The starting design is a nanobody modelled against putative odorant binding protein 83 from Chalcidoidea, lying with its three CDR loops and part of its framework across a mostly helical surface. All structures and binding outcomes here come from computation, not experiment.

Target sequence: MRLTLQLITLVSLVAIFKTTESKMTMDQIKNTLKPFKNSCIKKISPDVAMVEATKSGQFPEDATLMCFLKCVLSMMKVMKNGEILLPSIMQQIDIMMPDEYVETMKEICTNCYEMSLKVDDACEKAYVFVKCYYNTNSELYFFP

Starting nanobody: EVQLVESGGGLVQAGGSLRLSCVASGITLDSIWLAWYRQPPGNERDWVATILGTIQFYADSVKGRFTVSRDNAKNTLYLQMNSLEPEDTATYYCWDQKREIWGQGTLVTVSS

The two are predicted to dock like this:
């Protein structure tokens, strides 16, 4: 009777904690971007091998790659009219990122946004932002 | 028995409007990520629109013409389709990411 009561209490506590976790996993976040990647491949026609190389930290200074990254950021609603929209980034982090990563991701994005202000061209701005993100924390990198 | 059921499809003339509904049964439709896809005849399933929390995203081909929304009280996801074109002819599916389930689809035919 005491063991069964303690077990029921423990199971209830675990269920309560599990029901408060409504955020997405990193794999789910990466999957939300697949439609954007597919659309931007069709629109920009980048070298697909070059796009895939960014997942391992290779960022060649290719103009088509840079405009592909701009296309993706634009579809994510975090870039518009040649400007990266830091408030939109912060909103999306709050909505979908796991709580344990929220503050880290906000810090990365703030720093990389400031880095991107050093260039004027929209495609280069997107490239600088995304490359900065990877170089800061490749484990939290999720761009296609 | 957890199901998504799409409805509201049909035959419509170009320039017309339709409102699709996706009603969840056996669950509360509370996923952060819900989406609409479509499969044109003889083609692969294409992404149409996503609702992510309070934010909507659209494929370029439907932006400005389609609106995705949700009504939590009715346990329903909607797709308002305006200014329909023959290229919008497809079977439309809703997707619930949390449960990784699709609806059965509803056919939309746009005649010129």
């Amino acid at each position: 009777m005491r063991l069964t009561l303690q077990l029921i209490t423990l199971v209830s506590l675990v269920a309560i904690f599990k029901t408060t976790e409504s955020k997405m996993t990193m794999d789910q976040i990466k999957n939300t971007l697949k439609p954007f990647k597919n659309s931007c491949i069709k629109k920009i026609s980048p070298d697909v091998a070059m796009v895939e190389a960014t997942k391992s930290g290779q960022f060649p200074e290719d103009a088509t790659l840079m405009c592909f990254l701009k296309c993706v950021l634009s579809m994510m609603k975090v870039m518009k009219n040649g400007e990266i929209l830091l408030p939109s980034i912060m909103q999306q982090i709050d909505i979908m990122m796991p709580d344990e990563y929220v503050e880290t991701m906000k810090e990365i994005c703030t720093n990389c946004y400031e880095m991107s202000l050093k260039v004027d061209d929209a495609c280069e701005k997107a490239y600088v932002f995304v490359k900065c993100y990877y170089n800061t924390n490749s484990e939290l990198y999720f761009f296609p | 028995e957890v199901q998504l059921v799409e409805s509201g499809g049909g035959l419509v003339q170009a320039g017309g409007s339709l409102r699709l509904s996706c009603v969840a049964s056996g669950i509360t439709l509370d996923s952060i990520w819900l989406a609409w896809y479509r499969q044109p005849p003889g083609n692969e399933r294409d992404w149409v629109a996503t609702i992510l929390g309070t934010i909507q995203f659209y494929a370029d081909s439907v932006k400005g013409r389609f609106t995705v929304s949700r009504d939590n009280a009715k346990n329903t996801l909607y797709l308002q389709m305006n200014s329909l074109e023959p290229e919008d002819t497809a079977t439309y599916y809703c997707w619930d990411q949390k449960r990784e389930i699709w609806g059965q689809g509803t056919l939309v035919t746009v005649s010129s």

Numbering runs sequentially along each chain and follows no antibody scheme. In CDR1, Ile32 rests on target Met24 and Ile95, and Trp33 on target Met24, Asn31 and Thr32. In CDR2, Leu52 and Ile55 face the target helix carrying Gln91 through Met96, while Gln56 and Phe57 lie beside target Lys77. Gln97 of CDR3 hydrogen-bonds to target Gln28. From the framework, Trp47 covers target Pro35, Phe36 and Met75, and Asp60 forms a salt bridge with target Lys43. Each round mutates the running best, initially this design.

Round 1 makes L52M and F57L in CDR2. Leu52 touches target Met96, and Phe57 sits against target Phe36, Met76 and Lys77. The variant is far less likely to bind, by the model, and finds no reliable pose. Leucine may cover this hydrophobic patch less well than a flat ring, though the more flexible methionine could also contribute.

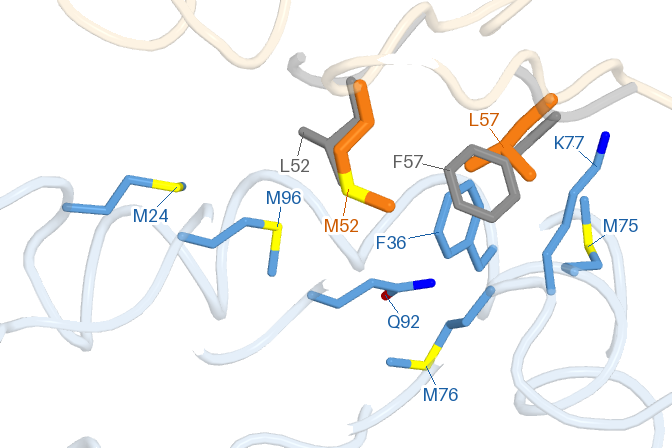
F57L and L52M near target Phe36, Met76, Lys77 and Met96, with old side chains gray, new ones orange and target residues blue. Each close-up shows one of several predicted models, with close polar atoms joined by dashes; the text follows the consensus of the predictions, so the two can differ.

Round 2 pairs I55A with Y58L, also in CDR2. Ile55 lies along target Gln91, Gln92 and Ile95, whereas Tyr58 only grazes target Met75. The calculation strongly disfavors the pair and leaves its placement uncertain. Alanine is probably too short to reach across the helix surface, but its effect cannot be separated from the tyrosine's removal.

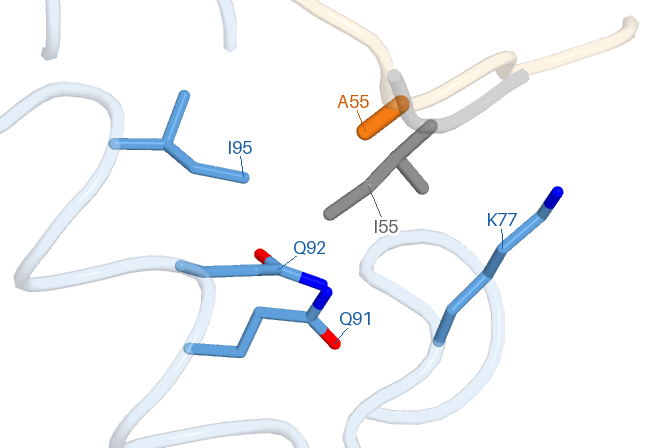
I55A beside target Gln91, Gln92 and Ile95.

Round 3 tries L34M in CDR1 with I55S in CDR2. Leu34 has no lasting target contact, and Ile55 has the helix contacts just described. This design comes out far behind in the prediction, without a dependable pose. Shrinking position 55 is again a plausible cause, although Met34 might also disturb the nanobody's own packing.

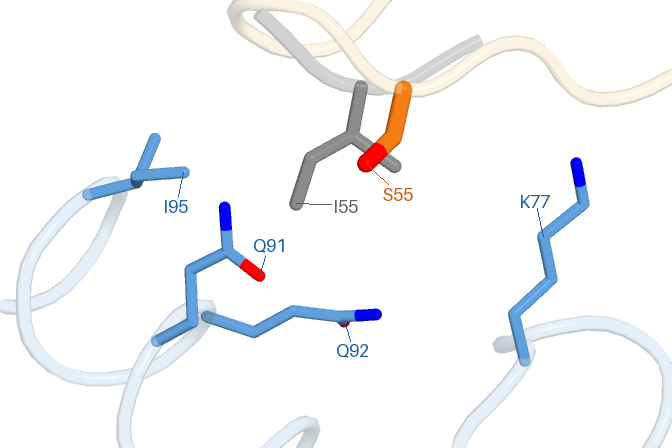
I55S with target Lys77, Gln91, Gln92 and Ile95.

Round 4 introduces I32P in CDR1 and Q56E in CDR2. Ile32 touches target Met24 and Ile95, and Gln56 makes a backbone hydrogen bond to target Lys77. The variant is predicted to bind much more tightly and becomes the running best, so both mutations carry forward.

Pro32 keeps the contact with target Met24, and Glu56 keeps the backbone bond. Binder Leu52 now also reaches target Gln92 and Ile95, and binder Phe57 adds target Met75. Meanwhile binder Trp33 leaves target Asn31, and binder Ile55 leaves target Ile95. Proline may stiffen CDR1 in a shape that lets CDR2 settle more snugly, and glutamate may complement the nearby lysine's positive charge. Neither mutation can be credited alone.

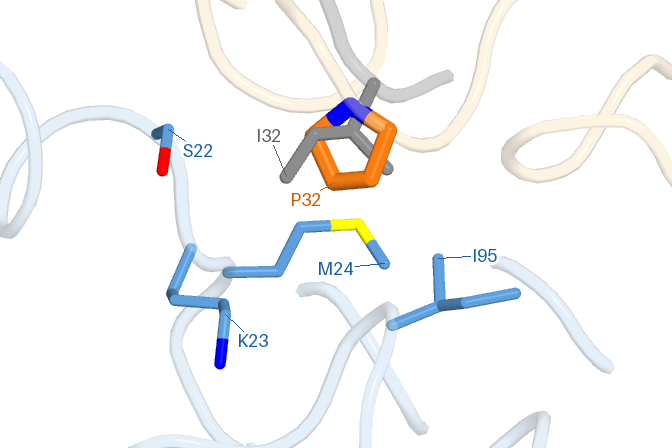
I32P near target Ser22, Lys23, Met24 and Ile95.

Round 5 combines W33F in CDR1 with K98L in CDR3. Trp33 leans on target Met24 and Thr32, while Lys98 touches target Ser22 and bonds through its backbone to target Gln28. Predicted binding is weaker than for the running best. All those contacts survive and Leu98 even adds target Met24, so the contacts do not explain the decline. The smaller ring or the missing charge may matter.

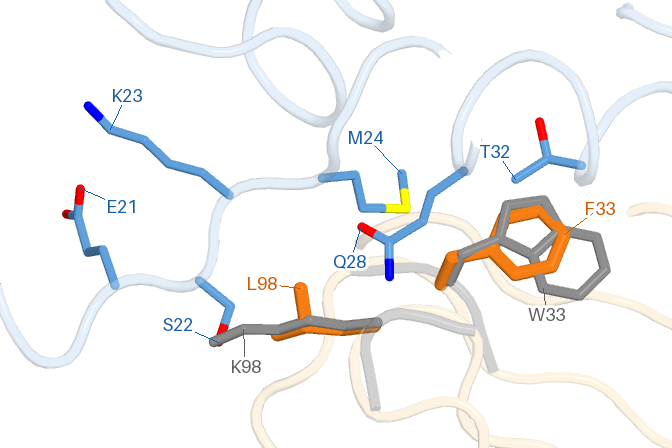
K98L and W33F among target Glu21, Ser22, Met24, Gln28 and Thr32.

Round 6 makes L52V and F57L in CDR2. In the running best, Leu52 meets target Gln92, Ile95 and Met96, and Phe57 meets target Phe36, Met75, Met76 and Lys77. The mutations are predicted to destabilize the complex severely, and no trustworthy pose emerges. Both replacements are hydrophobic but smaller, suggesting that reach and shape matter at one or both sites.

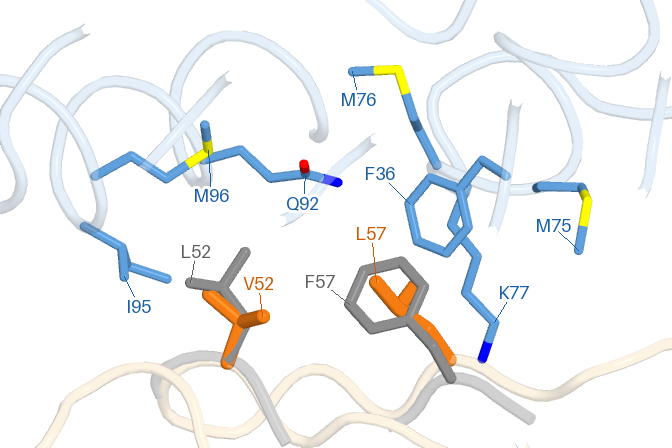
F57L and L52V facing target Phe36, Met75, Met76, Ile95 and Met96.

Round 7 brings I55L in CDR2 and E100N in CDR3. Ile55 contacts target Gln91 and Gln92, and Glu100 hydrogen-bonds to target Gln28. The pair is heavily disfavored by the calculation. Leu55 holds only target Gln92, Asn100 has no persistent partner, and binder Gln97 loses its backbone bond to target Gln28. Altered branching at 55, a loosened CDR3, or both could be responsible.

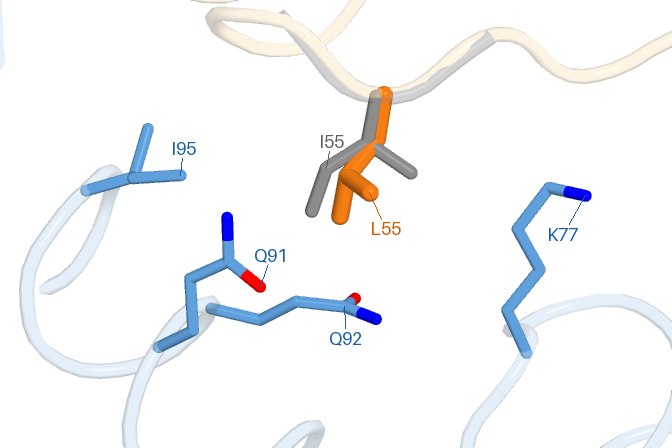
I55L alongside target Lys77, Gln91, Gln92 and Ile95.

Round 8 tests P32Y in CDR1 and F57N in CDR2. Pro32 rests on target Met24, and Phe57 occupies the patch around target Phe36 and Met76. By the model, binding becomes much less likely, with no settled arrangement to inspect. A small polar amide seems poorly suited to that oily patch, and tyrosine also gives up proline's backbone restraint.

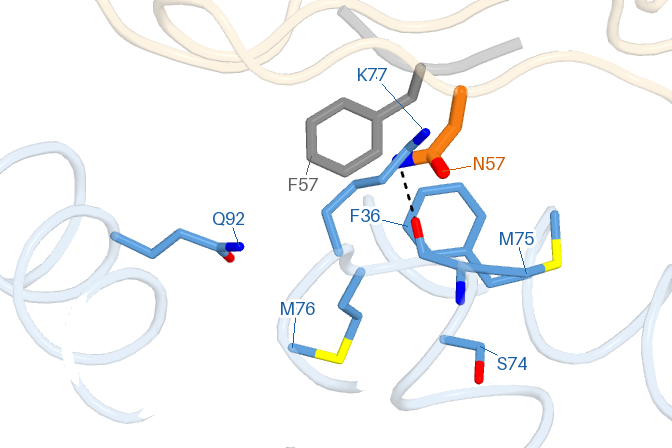
F57N near target Phe36, Met75, Met76 and Lys77.

Round 9 applies W33K in CDR1 and G53L in CDR2. Trp33 covers target Met24 and Thr32, and Gly53 just brushes target Ile95. The variant falls far behind the running best in the prediction and cannot be placed reliably. Lysine replaces a broad aromatic face with a charged chain, which may cost packing, while leucine may crowd the loop at 53.

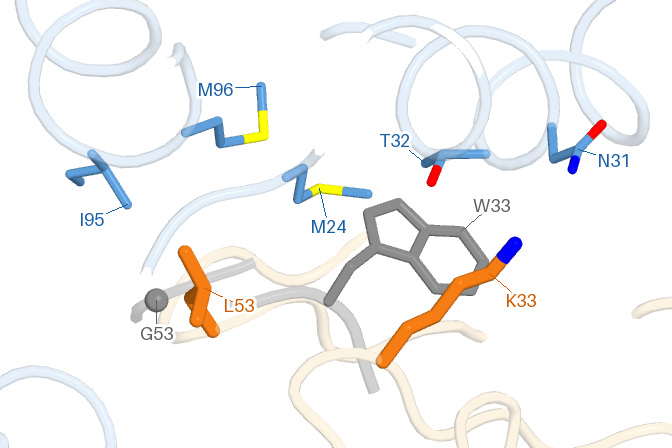
W33K and G53L with target Met24, Thr32 and Ile95.

Round 10 makes P32K in CDR1 and T54Q in CDR2. Pro32 contacts target Met24, while Thr54 only skims target Gln91. The calculation disfavors this variant. Lys32 touches target Ile95 instead of Met24, Gln54 makes no consistent contact, and binder Gln97 loses its hydrogen bonding to target Gln28. Replacing proline may shift how the neighboring CDR3 sits, although a part for T54Q is not excluded.

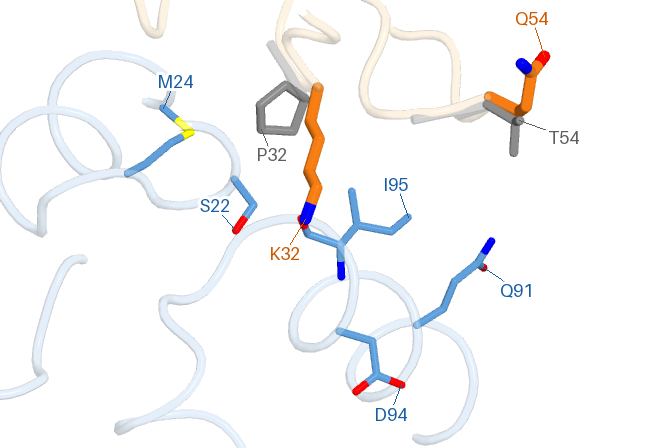
P32K and T54Q near target Met24, Gln91 and Ile95.

Round 11 pairs I55V with F57S in CDR2. Ile55 lies on target Gln91 and Gln92, and Phe57 spans target Phe36 and Met75 through Lys77. The design is predicted to bind far more weakly. Val55 shifts to target Lys77, while Ser57 keeps target Phe36 and hydrogen-bonds to the backbone of target Met75. Binder Leu52 trades its packing against target Gln92 and Ile95 for contact with target Phe36 and a backbone bond to Gln92. Binder Glu56 loses its bond to target Lys77. The new hydrogen bonds apparently cannot repay the lost packing.

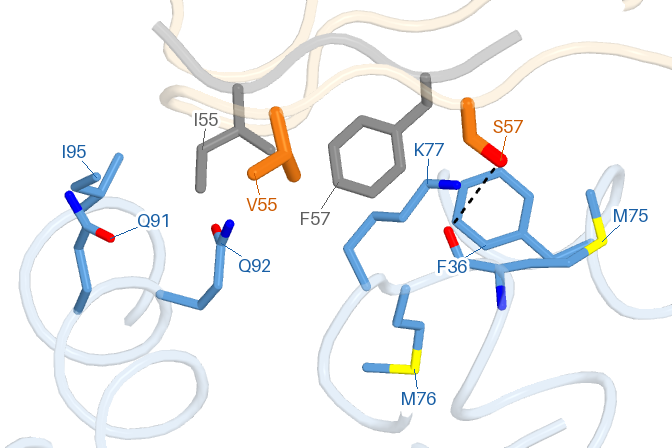
F57S and I55V among target Phe36, Met75, Lys77, Gln91 and Gln92.

Round 12 tries L52K and F57W in CDR2. Leu52 sits against target Gln92, Ile95 and Met96, and Phe57 against the patch around target Phe36. The prediction puts this pair far behind and yields no convincing pose. Burying a charge at 52 is probably costly, and tryptophan may be too bulky at 57, but either could account for the result.

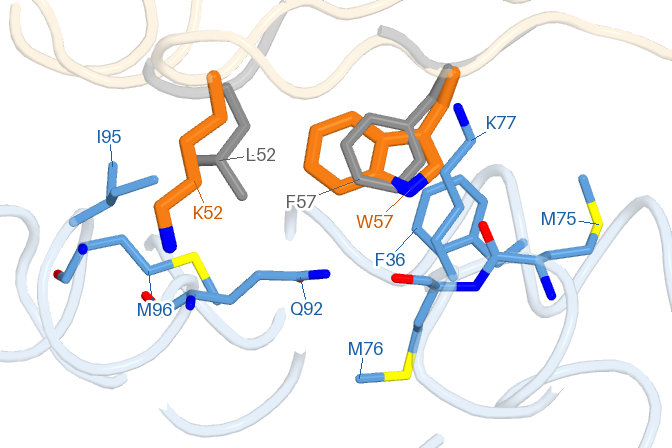
F57W and L52K, laid onto the earlier design's pose, near target Phe36, Met76, Ile95 and Met96.

Round 13 joins W33F in CDR1 to I55S in CDR2. Trp33 touches target Met24 and Thr32, and Ile55 touches target Gln91 and Gln92. Together they are predicted to destabilize the complex greatly, leaving its geometry unresolved. The drop exceeds that seen with W33F in round 5 and resembles round 3, which points tentatively to the serine.

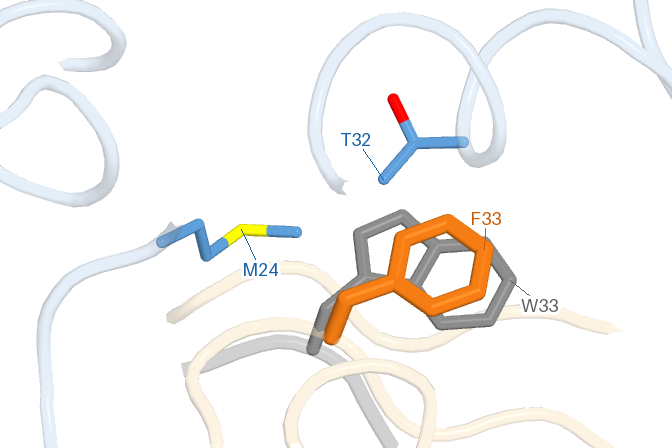
W33F beside target Met24 and Thr32.

Round 14 introduces G53R and E56T in CDR2. Gly53 lightly touches target Ile95, and Glu56 bonds through its backbone to target Lys77. The model finds the variant much less likely to bind. Thr56 keeps that bond, and binder Arg53 and Ile55 both pack against target Ile95. However, binder Leu52, Phe57 and Gln97 lose target Gln92, Met75 and Met24, respectively. Arginine may wedge the interface out of position, or the negative charge at 56 may be missed.

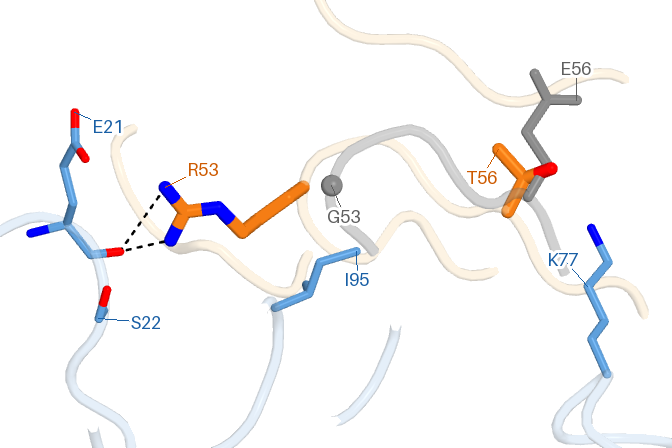
G53R and E56T with target Glu21, Ser22, Lys77 and Ile95.

Round 15 makes I55L and F57L in CDR2. Ile55 meets target Gln91 and Gln92, and Phe57 meets target Phe36, Met75, Met76 and Lys77. This combination is strongly disfavored by the calculation, with no clear pose. As in earlier rounds with leucine at these sites, hydrophobic character alone appears insufficient.

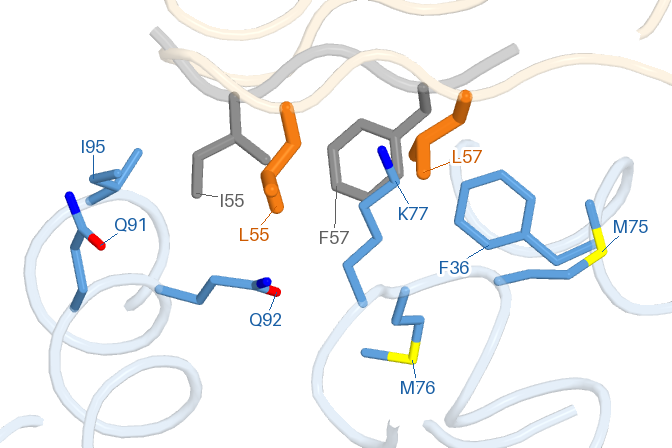
F57L and I55L facing target Phe36, Met76, Gln91 and Gln92.

Round 16 applies Q97L and E100D in CDR3. Gln97 touches target Met24 and Thr32 and makes backbone-mediated hydrogen bonds with target Gln28, to which binder Glu100 also bonds. The variant comes out ahead in the prediction and becomes the running best. Leu97 packs against target Met24 and Gln28, and Asp100 has no sustained contact. Nonpolar packing beside the methionine may outweigh the lost hydrogen bonds, while aspartate preserves the negative charge. The separate contributions remain unknown.

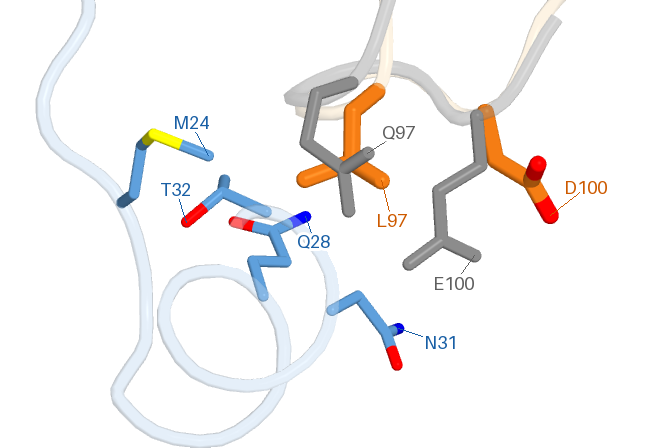
Q97L and E100D near target Met24, Gln28, Asn31 and Thr32.

The best design overall carries I32P, Q56E, Q97L and E100D, and is predicted to bind much more tightly than the start, in a confidently modelled pose.

Final nanobody: EVQLVESGGGLVQAGGSLRLSCVASGITLDSPWLAWYRQPPGNERDWVATILGTIEFYADSVKGRFTVSRDNAKNTLYLQMNSLEPEDTATYYCWDLKRDIWGQGTLVTVSS

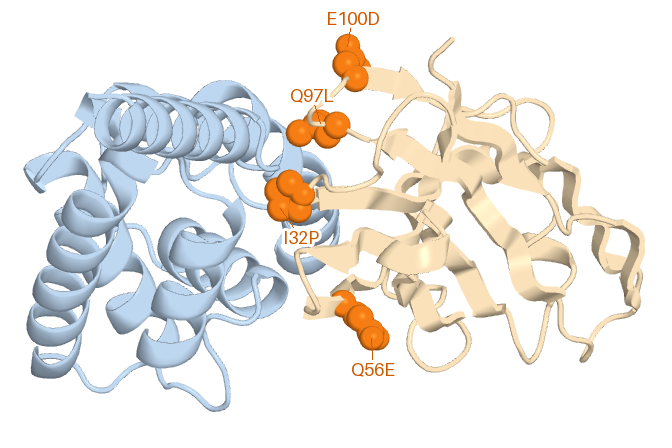
The whole final complex, with the target pale blue, the binder pale orange and side chains that differ from the start as orange spheres.

For this target, the predictions favor closely fitted hydrophobic side chains in CDR2. That means phenylalanine at 57 against target Phe36, Met75, Met76 and Lys77, leucine at 52 against target Gln92, Ile95 and Met96, and isoleucine at 55 along target Gln91 and Gln92. Beside them, the favored loop has glycine at 53 and glutamate at 56, whose backbone bonds to target Lys77.

Around target Met24, the favored binder offers a rigid proline at 32, a broad tryptophan at 33 and a nonpolar leucine at 97, with an acidic residue retained at 100. In the final complex, binder Lys98 also reaches target Glu21, Ser22 and Gln28. Framework Trp47 still covers target Pro35 and Phe36, and framework Asp60 still pairs with target Lys43, though neither is tested by mutation.

The predictions disfavor variants that shrink, reshape or add polarity to binder positions 52, 55 and 57, put bulk at 53, or replace Pro32 or Trp33. Because the mutations all come in pairs, these preferences are inferences, best supported at 55 and 57, where several different replacements all accompany large predicted losses.